Client: My target is a 5'-nucleotidase C-terminal domain-containing protein from Pseudomonadota, and my starting design is a 63-residue minibinder.

Target: MSEVIGQSESLLYRRGNFNGTWDDLICQALIEEREADISMSPGVRWGPSILPGQDITREDIWNVTSMSYGKVYRTEMTGEFIHIILEDVADNLFNPDPYYQQGGDMVRIGGMGYRIDINKPQGERITELTLLKTGEKIDPSKTYVVAGWASVNEGTEGPQVWDLVENYIRRNGIVKVNPNNSVQVIGA

Starting design: SSNYMAGMTEKEILFILELLQSMGMLMSQAFLEAVDDLAERGSKEFAKEIRRRYNELKKELNQ

The predicted pose of the binder on its target:
Amino acid sequence: MSEVIGQSESLLYRRGNFNGTWDDLICQALIEEREADISMSPGVRWGPSILPGQDITREDIWNVTSMSYGKVYRTEMTGEFIHIILEDVADNLFNPDPYYQQGGDMVRIGGMGYRIDINKPQGERITELTLLKTGEKIDPSKTYVVAGWASVNEGTEGPQVWDLVENYIRRNGIVKVNPNNSVQVIGA
Amino acid sequence: SSNYMAGMTEKEILFILELLQSMGMLMSQAFLEAVDDLAERGSKEFAKEIRRRYNELKKELNQ
Repeated sequence: MSEVIGQSESLLYRRGNFNGTWDDLICQALIEEREADISMSPGVRWGPSILPGQDITREDIWNVTSMSYGKVYRTEMTGEFIHIILEDVADNLFNPDPYYQQGGDMVRIGGMGYRIDINKPQGERITELTLLKTGEKIDPSKTYVVAGWASVNEGTEGPQVWDLVENYIRRNGIVKVNPNNSVQVIGA
Repeated sequence: SSNYMAGMTEKEILFILELLQSMGMLMSQAFLEAVDDLAERGSKEFAKEIRRRYNELKKELNQ
């Protein structure tokens, strides 16, 4: 069913290695609808592009969120654990040993920024982790509220991500995704 | 340290496994070493299950 649920003022796409405006929309929806500090969304390569001024339909939402596990989690993570997650995904992408290297795109993250030097050794690629709402460094010992989806975690209690994103879009009517420069890539 | 994932809990290891699995990615070398560390610290049945899921995912991604 192609019911219109809102409109985008900006181009929505999913082709960045570290982010895309569709991913940024989903990440912002997670932050706002779950009242989180930080959001995580899987790096996927599929989904329709939406041109500026185009309607967004329920089918569009389904296409950009069509993964195995749609339940949204909301949990606390230390800054250290957030950093470890990012380093582990980055190593999967940039490990120089072909046996351990995977293709794909980086996990999308909202509400924070970081610097990544893809040529640094395992575990040493990601620095300058910054909480965007305050401009402060992510403290390894503090906890942050993280909302995300696509986890197979048993017992996850939360909305389906496609319902969450639909609600966000309907509430706003017209969405605009600002340029995302929160991830600084070095060595590409 | 040589393994930035050393000392991780079962819950943390499971979260990373599930995140990477959702993205169609294998876990890193550091992750596998952290699983071995869990086994050495007494979580042998958990580590076996994580290795089983890793092997299943590896087969799927190589196909």

How does the binder sit?

Consultant: Every structure and outcome here is computed, with nothing measured. The binder's Y4, M5, M8, E12, F15, I16 and L20 gather around the target's helical stretch from F81 to V89. Binder M23 rests against target P42 and V107. In the loop after the binder's first helix, S28 hydrogen-bonds to target D88, and the L26 backbone to target N92. This design is the reference until a candidate beats it.

Client: Are M25->L and Q29->E likely to reinforce the interaction?

Consultant: No, it is predicted to stay about as it is. Binder M25 lies against target V89, N92 and G104, while the shorter, branched leucine only grazes that area. In the binder's second helix, glutamate meets target Y100 as the similarly shaped glutamine does. Neither substitution is kept.

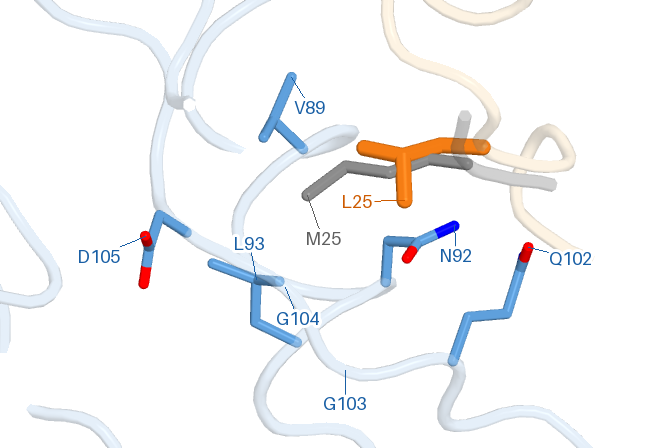
M25->L near target V89, N92 and G104, with the old side chain gray, the new one orange and target residues blue. Only one of the repeated predictions is pictured each time, with dashes for its possible hydrogen bonds; a bond that most other predictions lack is treated as absent in the text.

Client: How does the candidate with M8->Y and S22->V compare with the reference in affinity?

Consultant: It is predicted to fall far short, with no reliable placement. Binder M8 sits against target F81 and I84, and binder S22 hydrogen-bonds to the backbone of target A150. Tyrosine may be too bulky, and valine lacks the hydroxyl, but their effects cannot be separated.

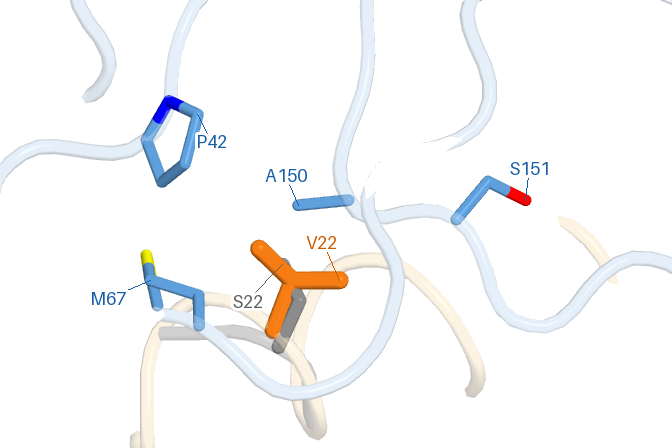
S22->V laid onto the reference's pose, near target P42, A150 and S151.

Client: If you tried E12->L and E18->L, what would you anticipate for binding?

Consultant: A large predicted decline, again without a trustworthy pose. In the binder's first helix, E12 leans on target F81, while E18 contacts target V152 and hydrogen-bonds to the backbone of target N153. Leucine cannot make that bond, though either substitution could be responsible.

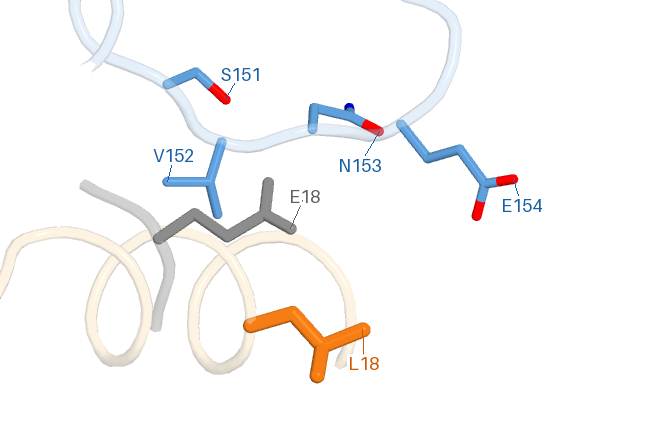
E18->L laid onto the reference's pose, beside target V152, N153 and E154.

Client: With S28->H and A30->H, does the binder hold on as well as before?

Consultant: No, it is predicted to hold less well. Binder H28 hydrogen-bonds to target D91 instead of D88, and H30, in the second helix, gains a bond to target Q122. However, the binder's L26 backbone loses its bond to target N92, suggesting that the added bulk disturbs the loop.

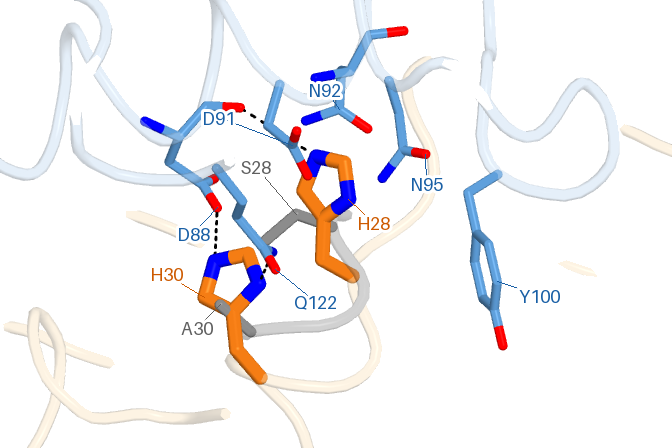
S28->H and A30->H near target D88, D91, N92 and Q122.

Client: Is E12->V alone likely to reinforce the interaction?

Consultant: No, it is predicted to undermine it severely, leaving no dependable pose. Binder E12's contact with target F81 hardly explains so much. Valine and the earlier leucine both remove a charge, so glutamate's polarity may help orient the first helix.

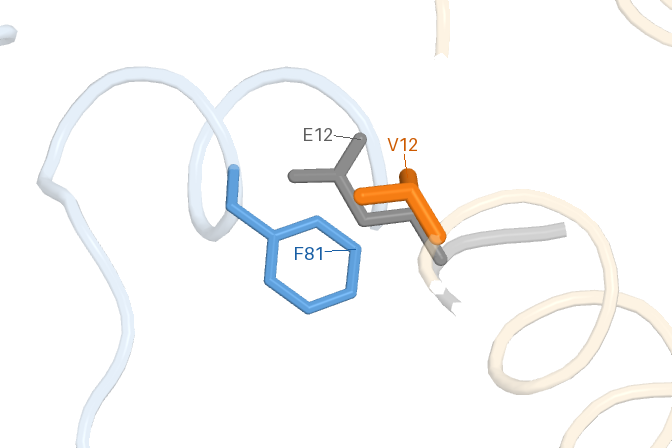
E12->V beside target F81.

Client: How does the M27->P candidate compare in affinity?

Consultant: It outperforms the reference in the prediction and takes its place. Binder M27 has no lasting contact, whereas proline brushes target D88, N92 and Q102. The neighbouring L26 backbone gains a hydrogen bond to target Q102. Proline restricts backbone motion, so it may hold this loop in a suitable shape.

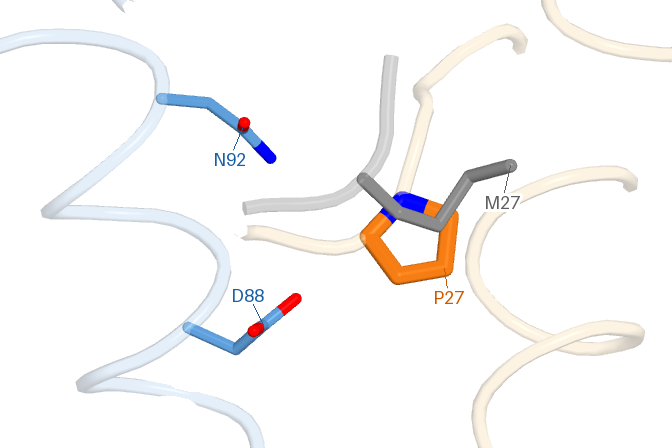
M27->P near target D88 and N92.

Client: What would you anticipate from Y4->K with Q21->W?

Consultant: Essentially no change in predicted binding, so neither is kept. Binder Y4 lies against target I84, E87, Q122 and G123, a patch that lysine only skims. In the first helix, tryptophan gives up Q21's contact with target V152. A new hydrogen bond from binder S28 to target Q122 may compensate.

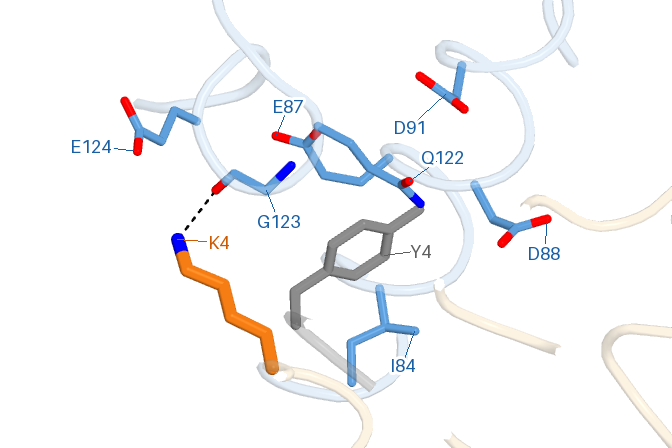
Y4->K near target I84, E87, Q122 and G123.

Client: Does the M25->A candidate still hold onto the target as well?

Consultant: Yes, and it is predicted to hold even better, becoming the reference. Methionine's packing against target V89 gives way to faint contact with target N92 and Q102. Binder S22 and L26 also lose their hydrogen bonds to target A150 and N92, respectively. The contacts don't explain this gain.

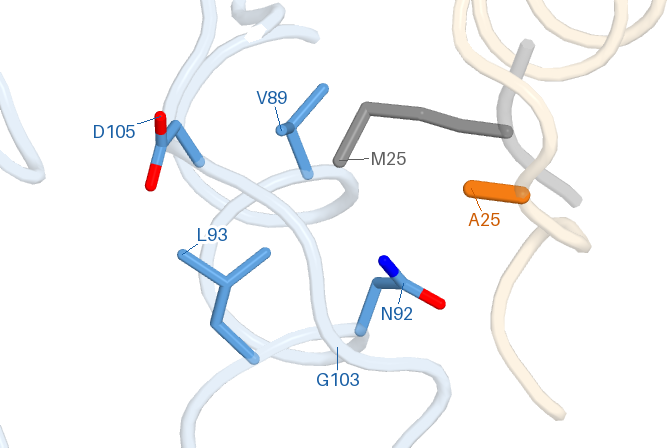
M25->A near target V89, N92 and G103.

Client: Is S28->T likely to reinforce the interaction?

Consultant: No, it is expected to weaken it greatly. Binder S28 hydrogen-bonds to target D88 through both side chain and backbone, and threonine keeps only the side-chain bond. Binder L20 also comes off target V89, and L26 off target Q102. The extra methyl group may crowd a closely fitted loop.

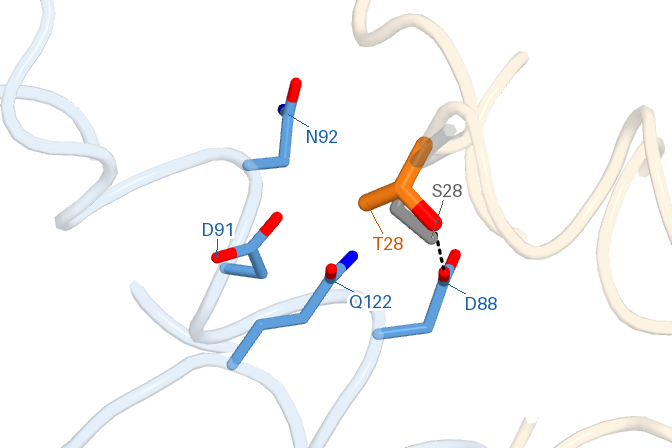
S28->T beside target D88, D91 and N92.

Client: How does the candidate with M8->L and L20->N compare in affinity?

Consultant: It is computed to outperform the reference, so both substitutions carry forward. Binder L8 keeps methionine's hydrophobic contacts with target F81 and I84. In the first helix, N20 trades packing against target V89 for a hydrogen bond to target D88, whose carboxylate suits an amide donor. Binder L19 now meets target V107 and L26 regains its bond to target N92, though Y4 leaves target I84. Neither substitution can take sole credit.

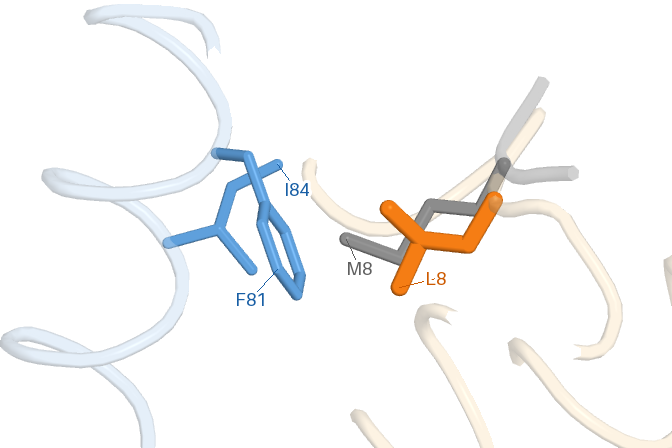
M8->L beside target F81 and I84.

Client: If you tried F15->Y, what would you anticipate?

Consultant: Essentially unchanged binding in the prediction, so F15 stays. Either ring nestles against target Y73, M77, F81 and I85. Tyrosine adds a hydrogen bond to target Y73 and exchanges target M40 for E154, which also forms a salt bridge with binder K11. The cost of taking polar groups out of water may cancel these gains.

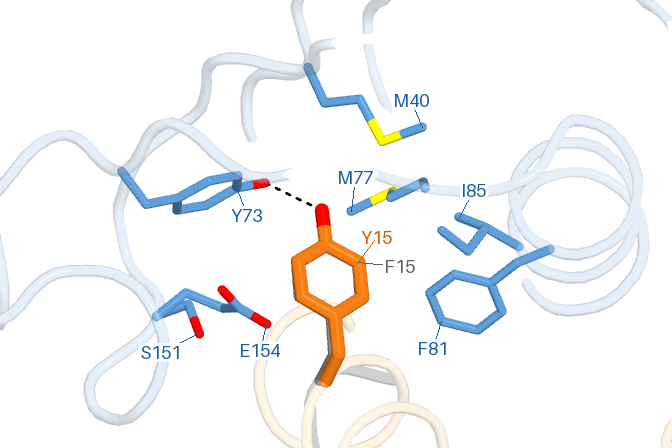
F15->Y among target Y73, M77, F81, I85 and E154.

Client: With G24->R and A25->L, does the binder hold on as before?

Consultant: Yes, about as well in the model, and the reference stands. In the binder's loop, arginine finds no stable partner where glycine grazes target Q102 to G104. Leucine settles against target Q102, which also bonds to the binder's L26 backbone, without a net benefit.

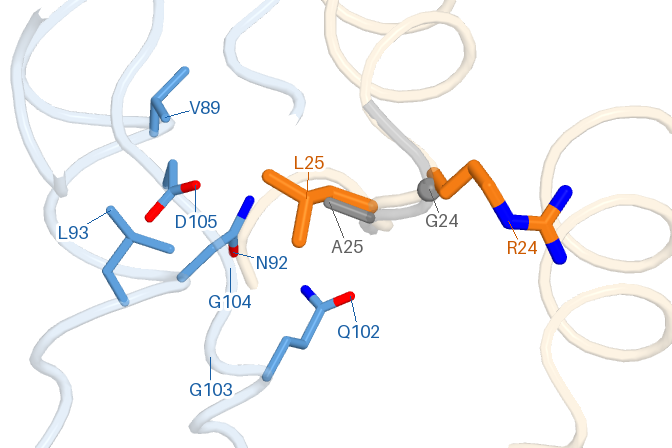
G24->R and A25->L near target N92, Q102 and G104.

Client: Are P27->Y and K58->V likely to reinforce the interaction?

Consultant: No, it is predicted to suffer badly. Binder Y27 only brushes target Y100, and valine in the third helix loses K58's light touch on target Y99. Binder F15, L19 and S22 lose packing, and binder E18 comes near the like-charged target E154. Losing proline's rigidity may shift the binder, but this pair doesn't isolate that.

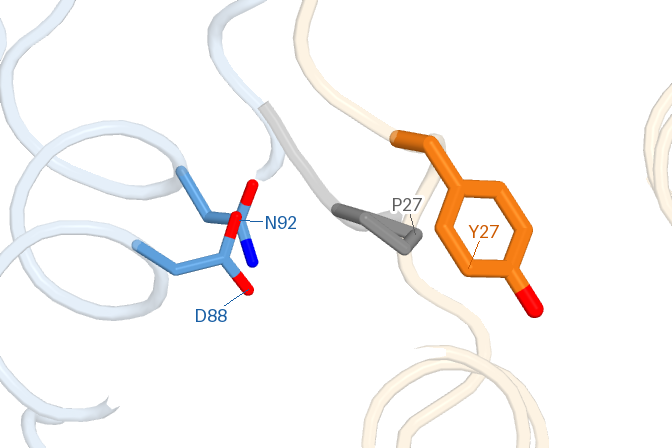
P27->Y near target D88 and N92.

Client: How does the L19->F candidate compare in affinity?

Consultant: It is predicted to fall short of the reference. The ring keeps leucine's contact with target V107 and reaches target M40 and I85. But binder F15 loses target M40, and binder M23 loses target V89 and V107. The larger side chain seems to displace its own helix neighbours.

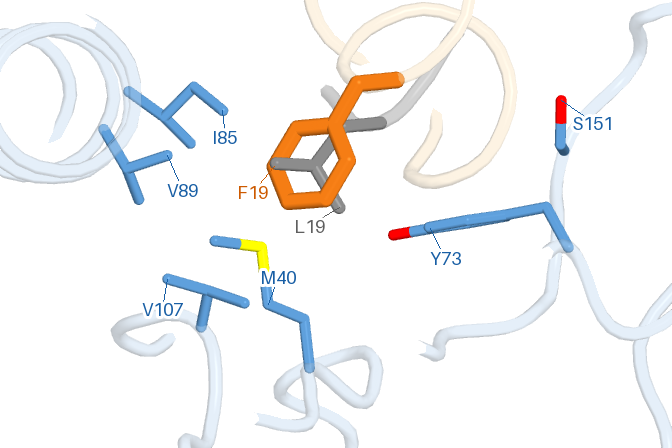
L19->F among target M40, I85, V89 and V107.

Client: What would you anticipate from Q29->M with A30->L?

Consultant: A steep predicted decline, with no credible placement. In the binder's second helix, Q29 lightly touches target Y100, and both Q29 and A30 skim target Q122. Greasier side chains may suit this edge poorly, but such faint contacts don't explain the size of the drop.

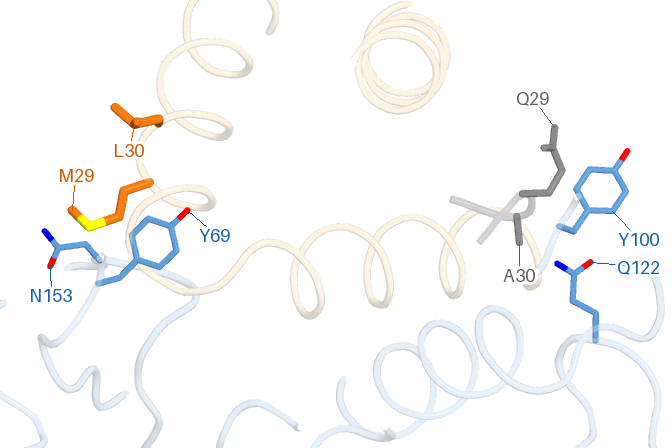
Q29->M and A30->L laid onto the reference's pose, near target Y100 and Q122.

Client: Which design comes out best overall?

Consultant: The one carrying M8->L, L20->N, M25->A and M27->P. It has a confidently modelled interface and is predicted to bind far better than the start.

Its sequence: SSNYMAGLTEKEILFILELNQSMGALPSQAFLEAVDDLAERGSKEFAKEIRRRYNELKKELNQ

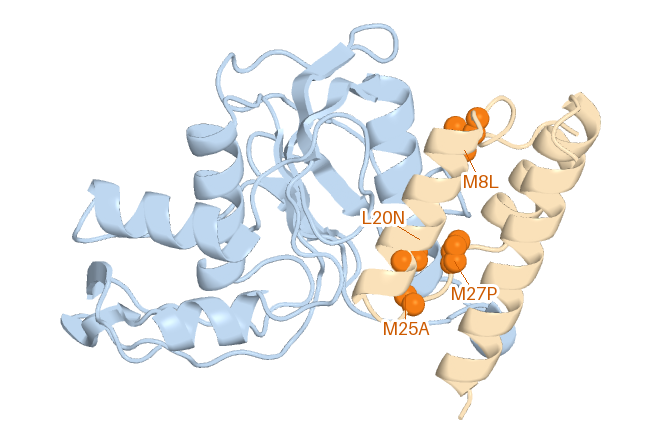
The whole final complex, with the target pale blue, the binder pale orange and side chains that differ from the start as orange spheres.

Client: What does this target want from a binder?

Consultant: The predictions favor a hydrophobic face of binder L8, F15, I16, L19 and M23 over target F81, I84, I85, V89 and V107. Binder position 15 accepts phenylalanine or tyrosine, 19 prefers leucine to phenylalanine, and 12 does best as glutamate. Alongside, they favor small polar side chains, binder N20 and S28, bonding to target D88, and a loop with alanine at 25 and proline at 27 whose L26 backbone meets target N92.

They argue against valine at binder position 12 and threonine at 28 and, on paired evidence only, against replacing E18, S22, or Q29 and A30 with greasier residues. Extra contacts alone do not reliably improve predicted binding, especially when neighbours lose theirs.